# Varying a nanobody against a nucleotidyltransferase

The target is a nucleotidyltransferase, or possibly one domain of it.

Target sequence: MSRTDRHRLGDILAAVEAIDQAEAVAHRHSDDGELPEVVLAAIQFHVFTIGEAVKALSAGVKDRQPGVPWSDIARMRDLIGHHYYKLDAAIVRATLGAPLDQLRTACEALLADDADQSPGTV

The site is mostly helical, with adjoining loops, and the binder is a 117-residue nanobody.

Starting nanobody: QLQLVESGGGLVQAGGSMRLSCAASGFIRNSIMGWHRQAPGKQRELVAKILFFVIYYDDSVKGRFTISRDNTKNTVYLQMNSLKVEDTAVYYCAAEDFSGDFWEEYWGQGTQVTVSS

Modelled complex:
């Protein structure tokens, strides 16, 4: 895969980690299971960032992980950017489960496959 | 002006299954679609929501209910398994639409689900 594609996969994984950190901060400061408004806004921003990186990934990279809903992920970015409104709290919370885990695993696999190819010529 | 029409409700024995359908008059691709319910004497409560691949369930229905959508038919489904008497309610389909300048909310007329012991 290209150097640009590797950077974009890295950006996705960094945003996923930032979401995990935001959730962890919320749990340290609240024991009722509700996410504060500031944490929901942070998660929404990182979901937007993920969608931007997905839009910029090459089709060849996406085709190696066809189980990932790449187009719908990119569409979430368009929805957030187009309307200036926060996503519904139930939808934001739902991104923290299996969808985020699936995306992280796919991006790690794509980077691992690239690393298993010969260390490059300079 | 999205119109929503629910169907599939009725009487079912506890432990049984039922599937609700919500037919939309327009494209629902960019809408948050959901099911809510209202039991007699209670406030309306959220049951499930779906936006693209992201799905939310209320804790009371997790593992028993499945929301899904068919974008070619503009239809949302609620598959209800292992039904309990406390699931008895009027079930409403709702849409949160972002295709205009403002967020819009649309509701169906509801369908009665009655779970008998």
């Amino acid at each position: 895969m290209s150097r640009t594609d590797r950077h974009r996969l890295g950006d996705i994984l960094a945003a996923v980690e930032a979401i995990d950190q935001a959730e962890a901060v919320a749990h340290r400061h609240s024991d009722d299971g509700e996410l504060p408004e500031v944490v929901l806004a942070a998660i929404q921003f990182h979901v937007f960032t993920i969608g931007e990186a997905v839009k910029a990934l090459s089709a060849g990279v996406k085709d190696r992980q066809p189980g990932v809903p790449w187009s719908d992920i990119a569409r979430m970015r368009d929805l957030i950017g187009h309307h200036y409104y926060k996503l519904d709290a139930a939808i934001v919370r739902a991104t923290l489960g299996a969808p985020l885990d699936q995306l992280r695993t796919a991006c790690e696999a794509l980077l691992a496959d690239d690393a298993d190819q010969s260390p490059g010529t300079v | 002006q999205l119109q929503l029409v629910e169907s599939g409700g009725g009487l079912v024995q506890a432990g049984g299954s039922m599937r609700l359908s919500c037919a939309a008059s327009g494209f629902i691709r960019n809408s948050i679609m959901g099911w809510h319910r209202q039991a007699p004497g209670k406030q309306r409560e959220l049951v499930a929501k779906i936006l693209f691949f992201v799905i939310y369930y209320d804790d009371s229905v997790k593992g028993r209910f499945t929301i899904s959508r068919d974008n070619t038919k503009n239809t949302v489904y609620l598959q209800m398994n292992s039904l309990k008497v406390e699931d008895t309610a009027v079930y409403y389909c709702a849409a949160e639409d972002f295709s205009g300048d403002f967020w819009e909310e649309y509701w169906g007329q509801g369908t009665q689900v009655t779970v008998s012991s």

Numbering runs sequentially along each chain and follows no antibody scheme. The target's helices present nonpolar I73, M76, L79 and I91 along with charged D72 and R75, while its loops supply P69, H83 and D88.

Each step ranks a variant against the working design, the best one so far. Structures and outcomes alike come from computer predictions, with no experiment to confirm them.

## Step 1: F53W and V54Q

In CDR2, F53 rests against target P69, D72, I73 and P99, and V54 against target I91, A94 and T95. What follows from a larger ring and a polar glutamine?

Computed binding goes down, and the variant cannot be placed reliably on the target. Crowding or a partly buried amide could be responsible, but the pair leaves this open.

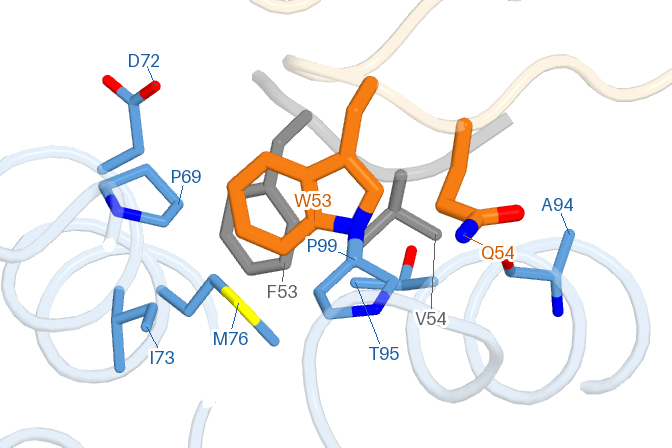
F53W and V54Q near target P69, D72, A94 and T95, with old side chains gray, new ones orange and target residues blue. Throughout, dashed lines are the polar contacts of just the one model drawn; the text follows the consensus of the predictions, so the two can differ.

## Step 2: F52S

F52 in CDR2 lies against target D72, R75 and M76. How does a small, polar serine compare?

The change is expected to hurt, and the binder's position becomes uncertain. Serine probably covers too little of this helix's nonpolar surface.

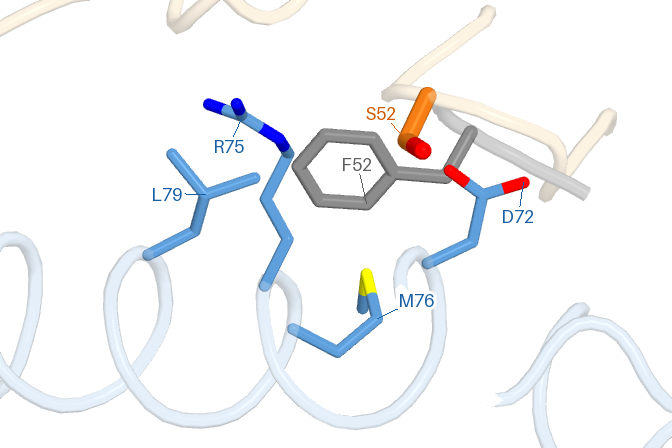
F52S beside target D72, R75, M76 and L79.

## Step 3: R29W

R29 in CDR1 sits near another positive charge, target R75. What does a neutral tryptophan do here?

It brings a predicted loss, with no dependable model of the complex. Any relief of repulsion may be outweighed by the cost of a large hydrophobic group.

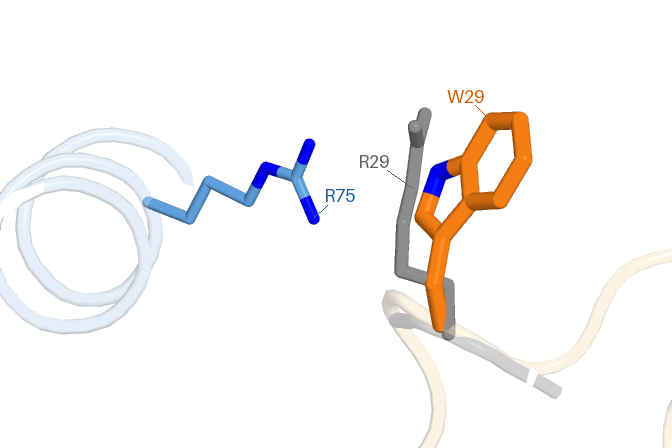
R29W beside target R75.

## Step 4: R29L

Does leucine, smaller and without a ring, suit the place R29 occupies near target R75?

Computed binding falls, and the contacts cannot be read reliably. This suggests that the position disfavors hydrophobic side chains, aromatic or not.

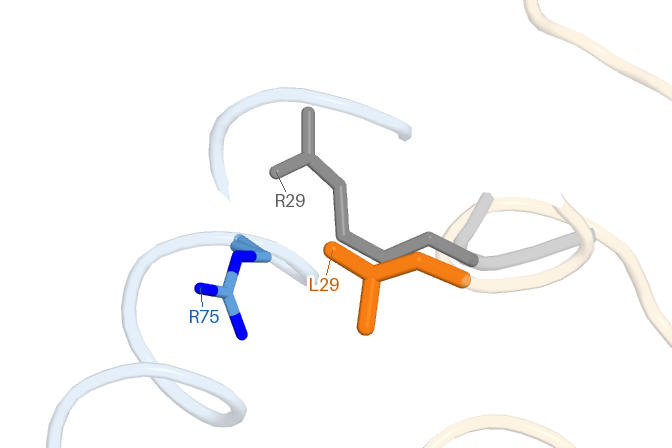
R29L beside target R75.

## Step 5: I32F

I32 in CDR1 makes a nonpolar contact with target I91. What if it becomes phenylalanine?

This is expected to hurt. No clear binding arrangement emerges, though a rigid ring may be too bulky for the space isoleucine fills.

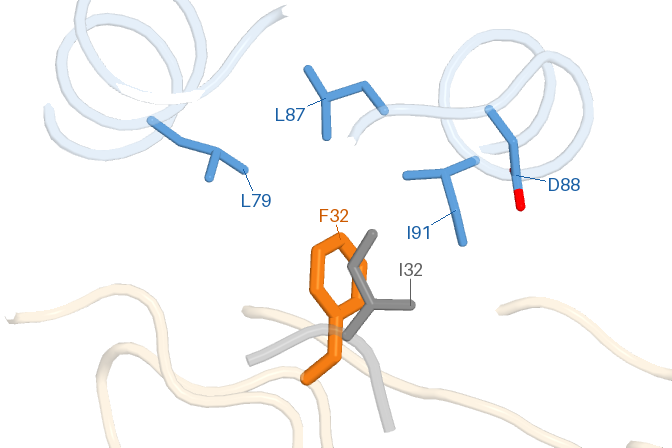
I32F near target L79, L87, D88 and I91.

## Step 6: I55F

I55 in CDR2 only grazes target A94. Does phenylalanine make a difference at such a marginal position?

The result is a predicted loss and an uncertain placement. The faint original contact does not explain it.

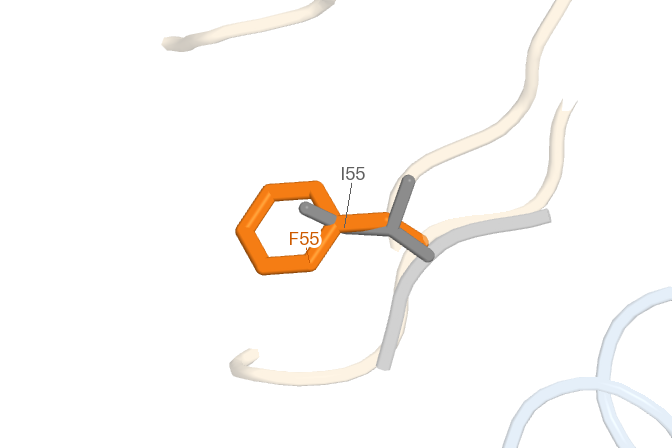
I55F, with no target residue near enough to be drawn.

## Step 7: R29T

What happens when a small, polar threonine replaces R29 near the like charge of target R75?

Computed binding holds about level, so the start remains the working design. T29 just brushes R75. Arginine thus appears dispensable here, and the losses with tryptophan and leucine more likely come from the hydrophobic bulk they add.

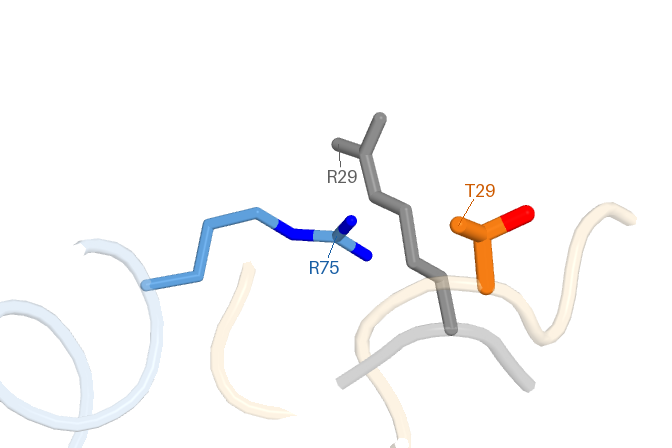
R29T beside target R75.

## Step 8: N30D and F53H

N30 in CDR1 lightly contacts target R75 and L79, while F53 meets target P69, D72, I73 and P99. How do an acid at 30 and a smaller, polar ring at 53 fare?

Together they are expected to help, and both enter the working design. D30 forms a salt bridge with R75, and H53 keeps the ring's contacts except P99. The charge pair is a plausible contributor, but this step cannot divide the credit.

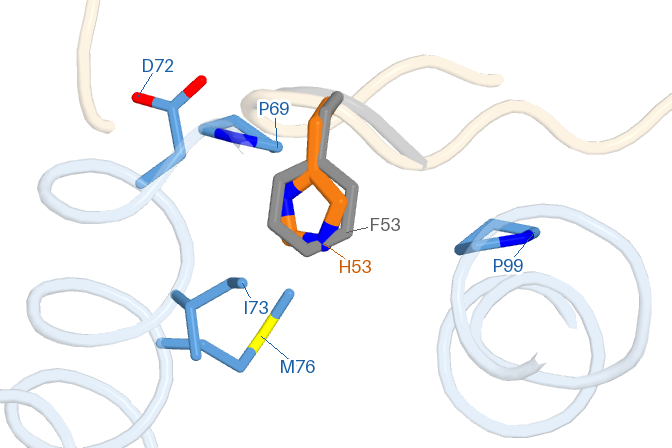
F53H among target P69, D72, I73, M76 and P99.

## Step 9: F52L

F52 now touches target D72, R75, M76 and L79. What comes of trading its ring for leucine?

Computed binding goes up, and L52 is carried forward. It keeps the same partners while its neighbors gain contacts: R29 forms a salt bridge with target D72, D30 leans on target L79, and H53 makes a backbone hydrogen bond to D72. Leucine may preserve the nonpolar cover that serine lacks while letting the loops settle closer.

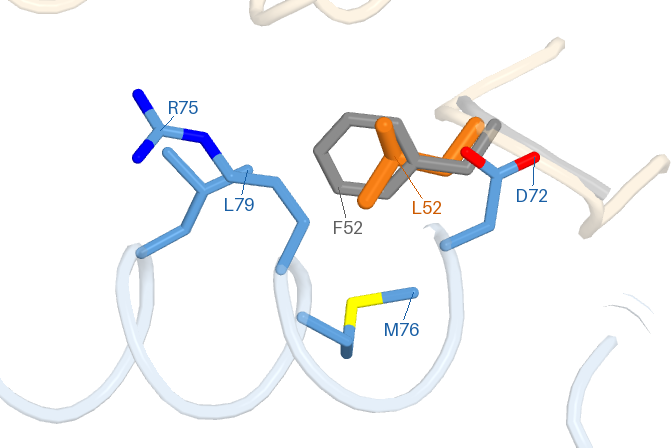
F52L beside target D72, R75, M76 and L79.

## Step 10: D30P and L52I

D30 pairs with target R75 and touches L79, while L52 lies along target D72, R75, M76 and L79. Can proline and isoleucine take their respective places?

The predicted loss is large, and the complex has no trustworthy arrangement. Proline removes the charge and constrains the backbone, while isoleucine branches closer to the main chain. Either could be at fault.

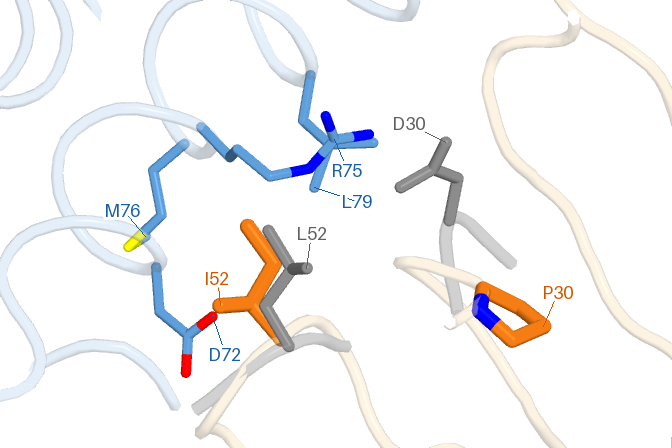
D30P and L52I near target D72, R75, M76 and L79.

## Step 11: L51D

L51 in CDR2 nestles against target M76 and I91. How does aspartate, similar in size but charged, compare?

Computed binding drops sharply, leaving the binder without a clear placement. The likely cost is stripping water from a charge to press it against nonpolar side chains.

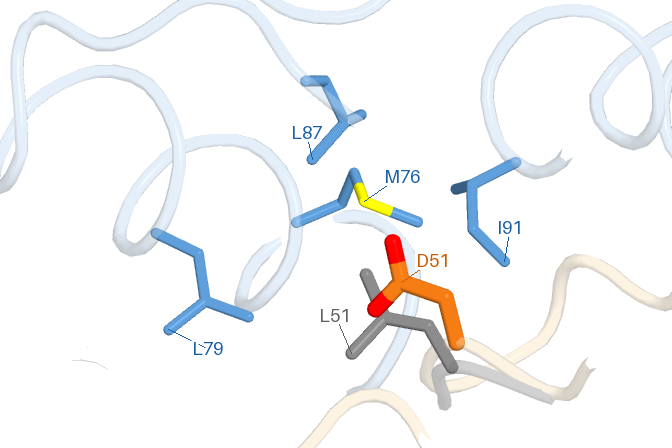
L51D overlaid on the working design's pose, near target M76, L79, L87 and I91.

## Step 12: I50N and L52N

In CDR2, I50 skims target I91, and L52 contacts target D72, R75, M76 and L79. What does asparagine at both positions do?

The pair is expected to hurt badly, and no reliable contacts can be assigned. A polar residue at 52 echoes the serine result, but I50 may also support the loop's shape, so neither change can be blamed alone.

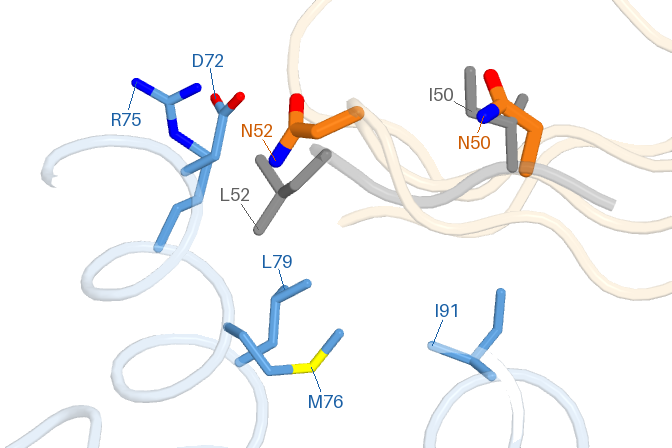
I50N and L52N near target D72, R75, M76, L79 and I91.

## Step 13: H53F

H53 touches target P69, D72 and I73, with a backbone hydrogen bond to D72. What if phenylalanine returns?

Computed binding goes down. F53 reaches target M76 and P99 as well, but the hydrogen bond is gone. This isolated comparison favors histidine, perhaps because a polar ring suits the acidic D72 better.

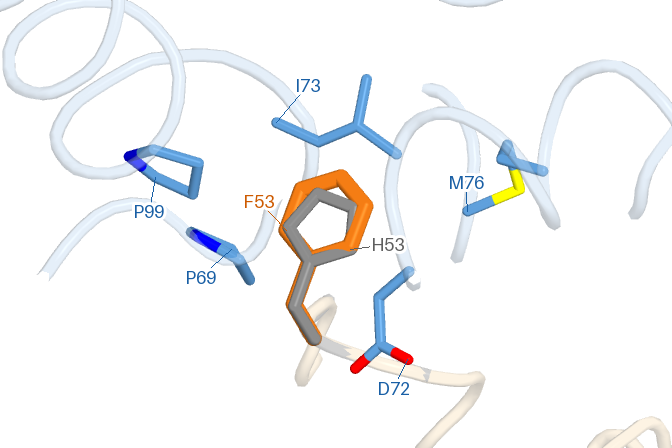
H53F among target P69, D72, I73, M76 and P99.

## Step 14: D30T

D30 makes its salt bridge with target R75 and rests on L79. How does a neutral threonine serve?

It gives a large predicted loss. T30 still touches both residues, and binder F98 gains contact with target Y85, but the salt bridge to R75 disappears, as does the one between binder R29 and target D72. The negative charge at 30 seems to matter more than contact alone.

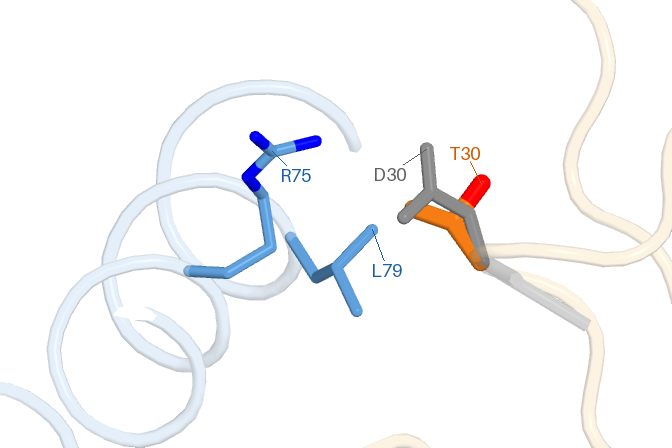
D30T beside target R75 and L79.

## Step 15: V54W

V54 sits against target M76, I91, A94 and T95. What happens with a much larger tryptophan?

Computed binding rises sharply, and W54 joins the working design. The ring gives up I91 but keeps the other partners and extends to target D72, I73 and P99. Nearby, H53 gains a hydrogen bond to D72 while leaving I73, Y56 reaches target R93, and R29 loses its salt bridge. The broad ring probably fills space between the target's helices that valine leaves open.

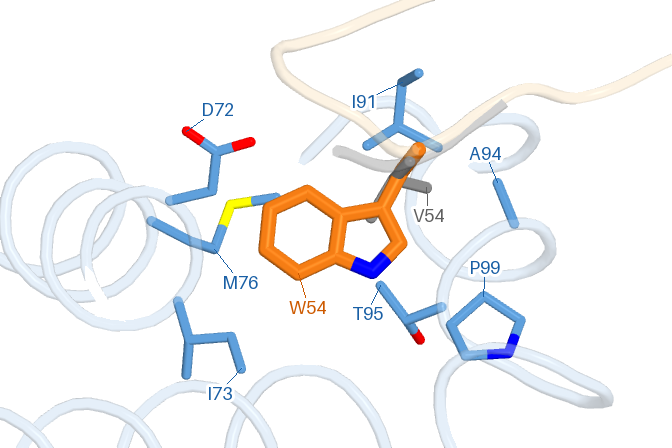
V54W among target D72, I73, M76, I91, A94, T95 and P99.

## Step 16: K49Y

K49 in CDR2 lies against target D88 and forms a salt bridge with it. Can tyrosine stand in?

The change is expected to hurt considerably, and the model of the complex becomes unreliable. Tyrosine can form hydrogen bonds, but D88 probably needs a positive partner.

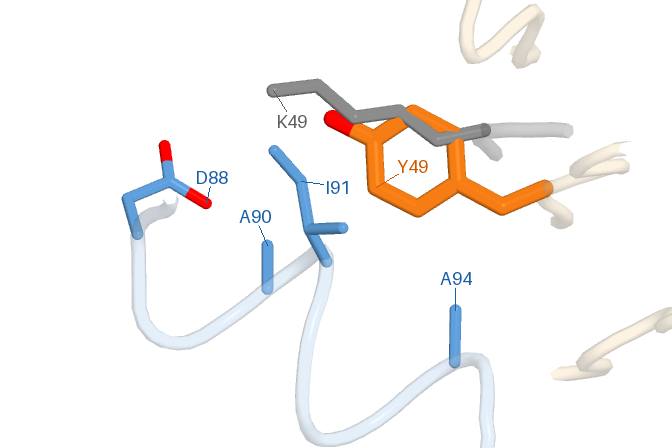
K49Y near target D88, A90, I91 and A94.

## Step 17: K49H

What about histidine in place of the K49 that pairs with target D88?

Here too the predicted loss is large, with no settled binding position. Histidine is shorter and mostly uncharged at neutral pH, so both replacements point to a need for lysine's charge and reach.

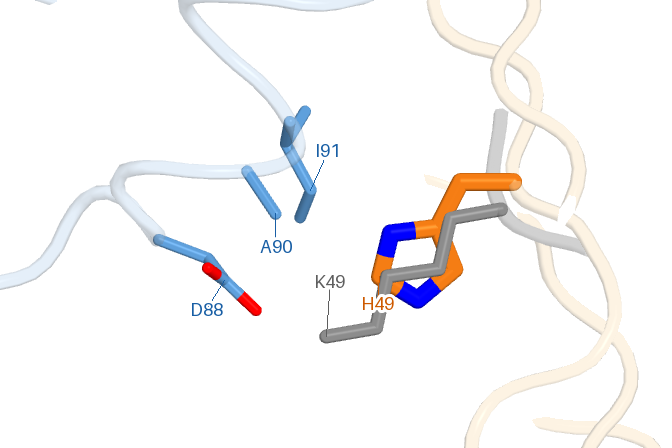
K49H near target D88, A90 and I91.

## Step 18: L51M and W54R

L51 contacts target M76, L79 and I91, while W54 spans target D72, I73, M76, A94, T95 and P99. How do a flexible methionine and a charged arginine fare?

Computed binding falls steeply, and the new contacts are uncertain. Arginine on a largely nonpolar patch is a reasonable suspect, but methionine's part is not tested separately.

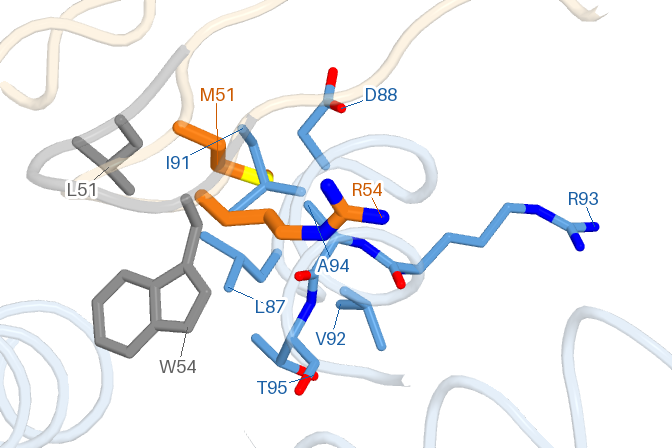
L51M and W54R overlaid on the working design's pose, near target L87, D88, I91, A94 and T95.

## The design with N30D, F52L, F53H and V54W

The highest-ranked variant carries these four changes. It shows a large predicted gain over the start, and its interface is modelled with confidence.

Final nanobody: QLQLVESGGGLVQAGGSMRLSCAASGFIRDSIMGWHRQAPGKQRELVAKILLHWIYYDDSVKGRFTISRDNTKNTVYLQMNSLKVEDTAVYYCAAEDFSGDFWEEYWGQGTQVTVSS

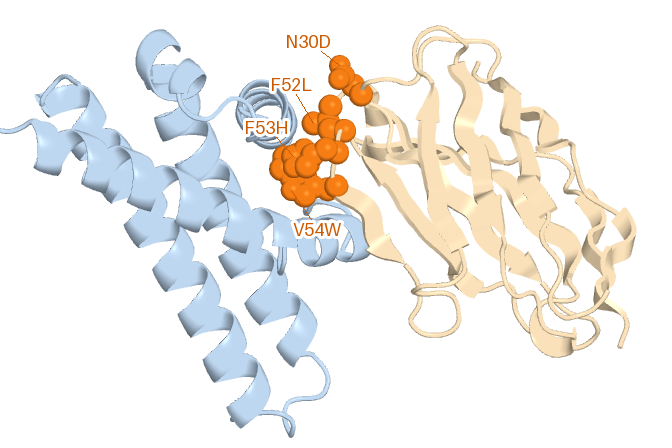
The whole final complex, with the target pale blue, the binder pale orange and the side chains changed by N30D, F52L, F53H and V54W as orange spheres.

## What this target wants from a binder

The predictions favor a hydrophobic center supplied mainly by CDR2. Binder L51 covers target M76, L79 and I91, and a broad tryptophan at 54 stretches from target I73 and M76 to T95 and P99. At 52, a medium-sized leucine is preferred to phenylalanine, which in turn ranks above serine.

Around that center, they favor matched polar partners: aspartate at 30 for target R75, lysine at 49 for target D88, and histidine at 53 for hydrogen bonding to target D72. Binder Y56 and F98 also touch the target, but neither is varied, so their preferences are unknown.

The predictions argue against removing the charge at 30 or 49, putting an acid at 51, adding hydrophobic bulk at 29, or using phenylalanine at 32 or 55. Glutamine and arginine at 54 also look unfavorable, though each appears only alongside another change. Extra size is expected to help where there is nonpolar target surface left to cover, as at position 54.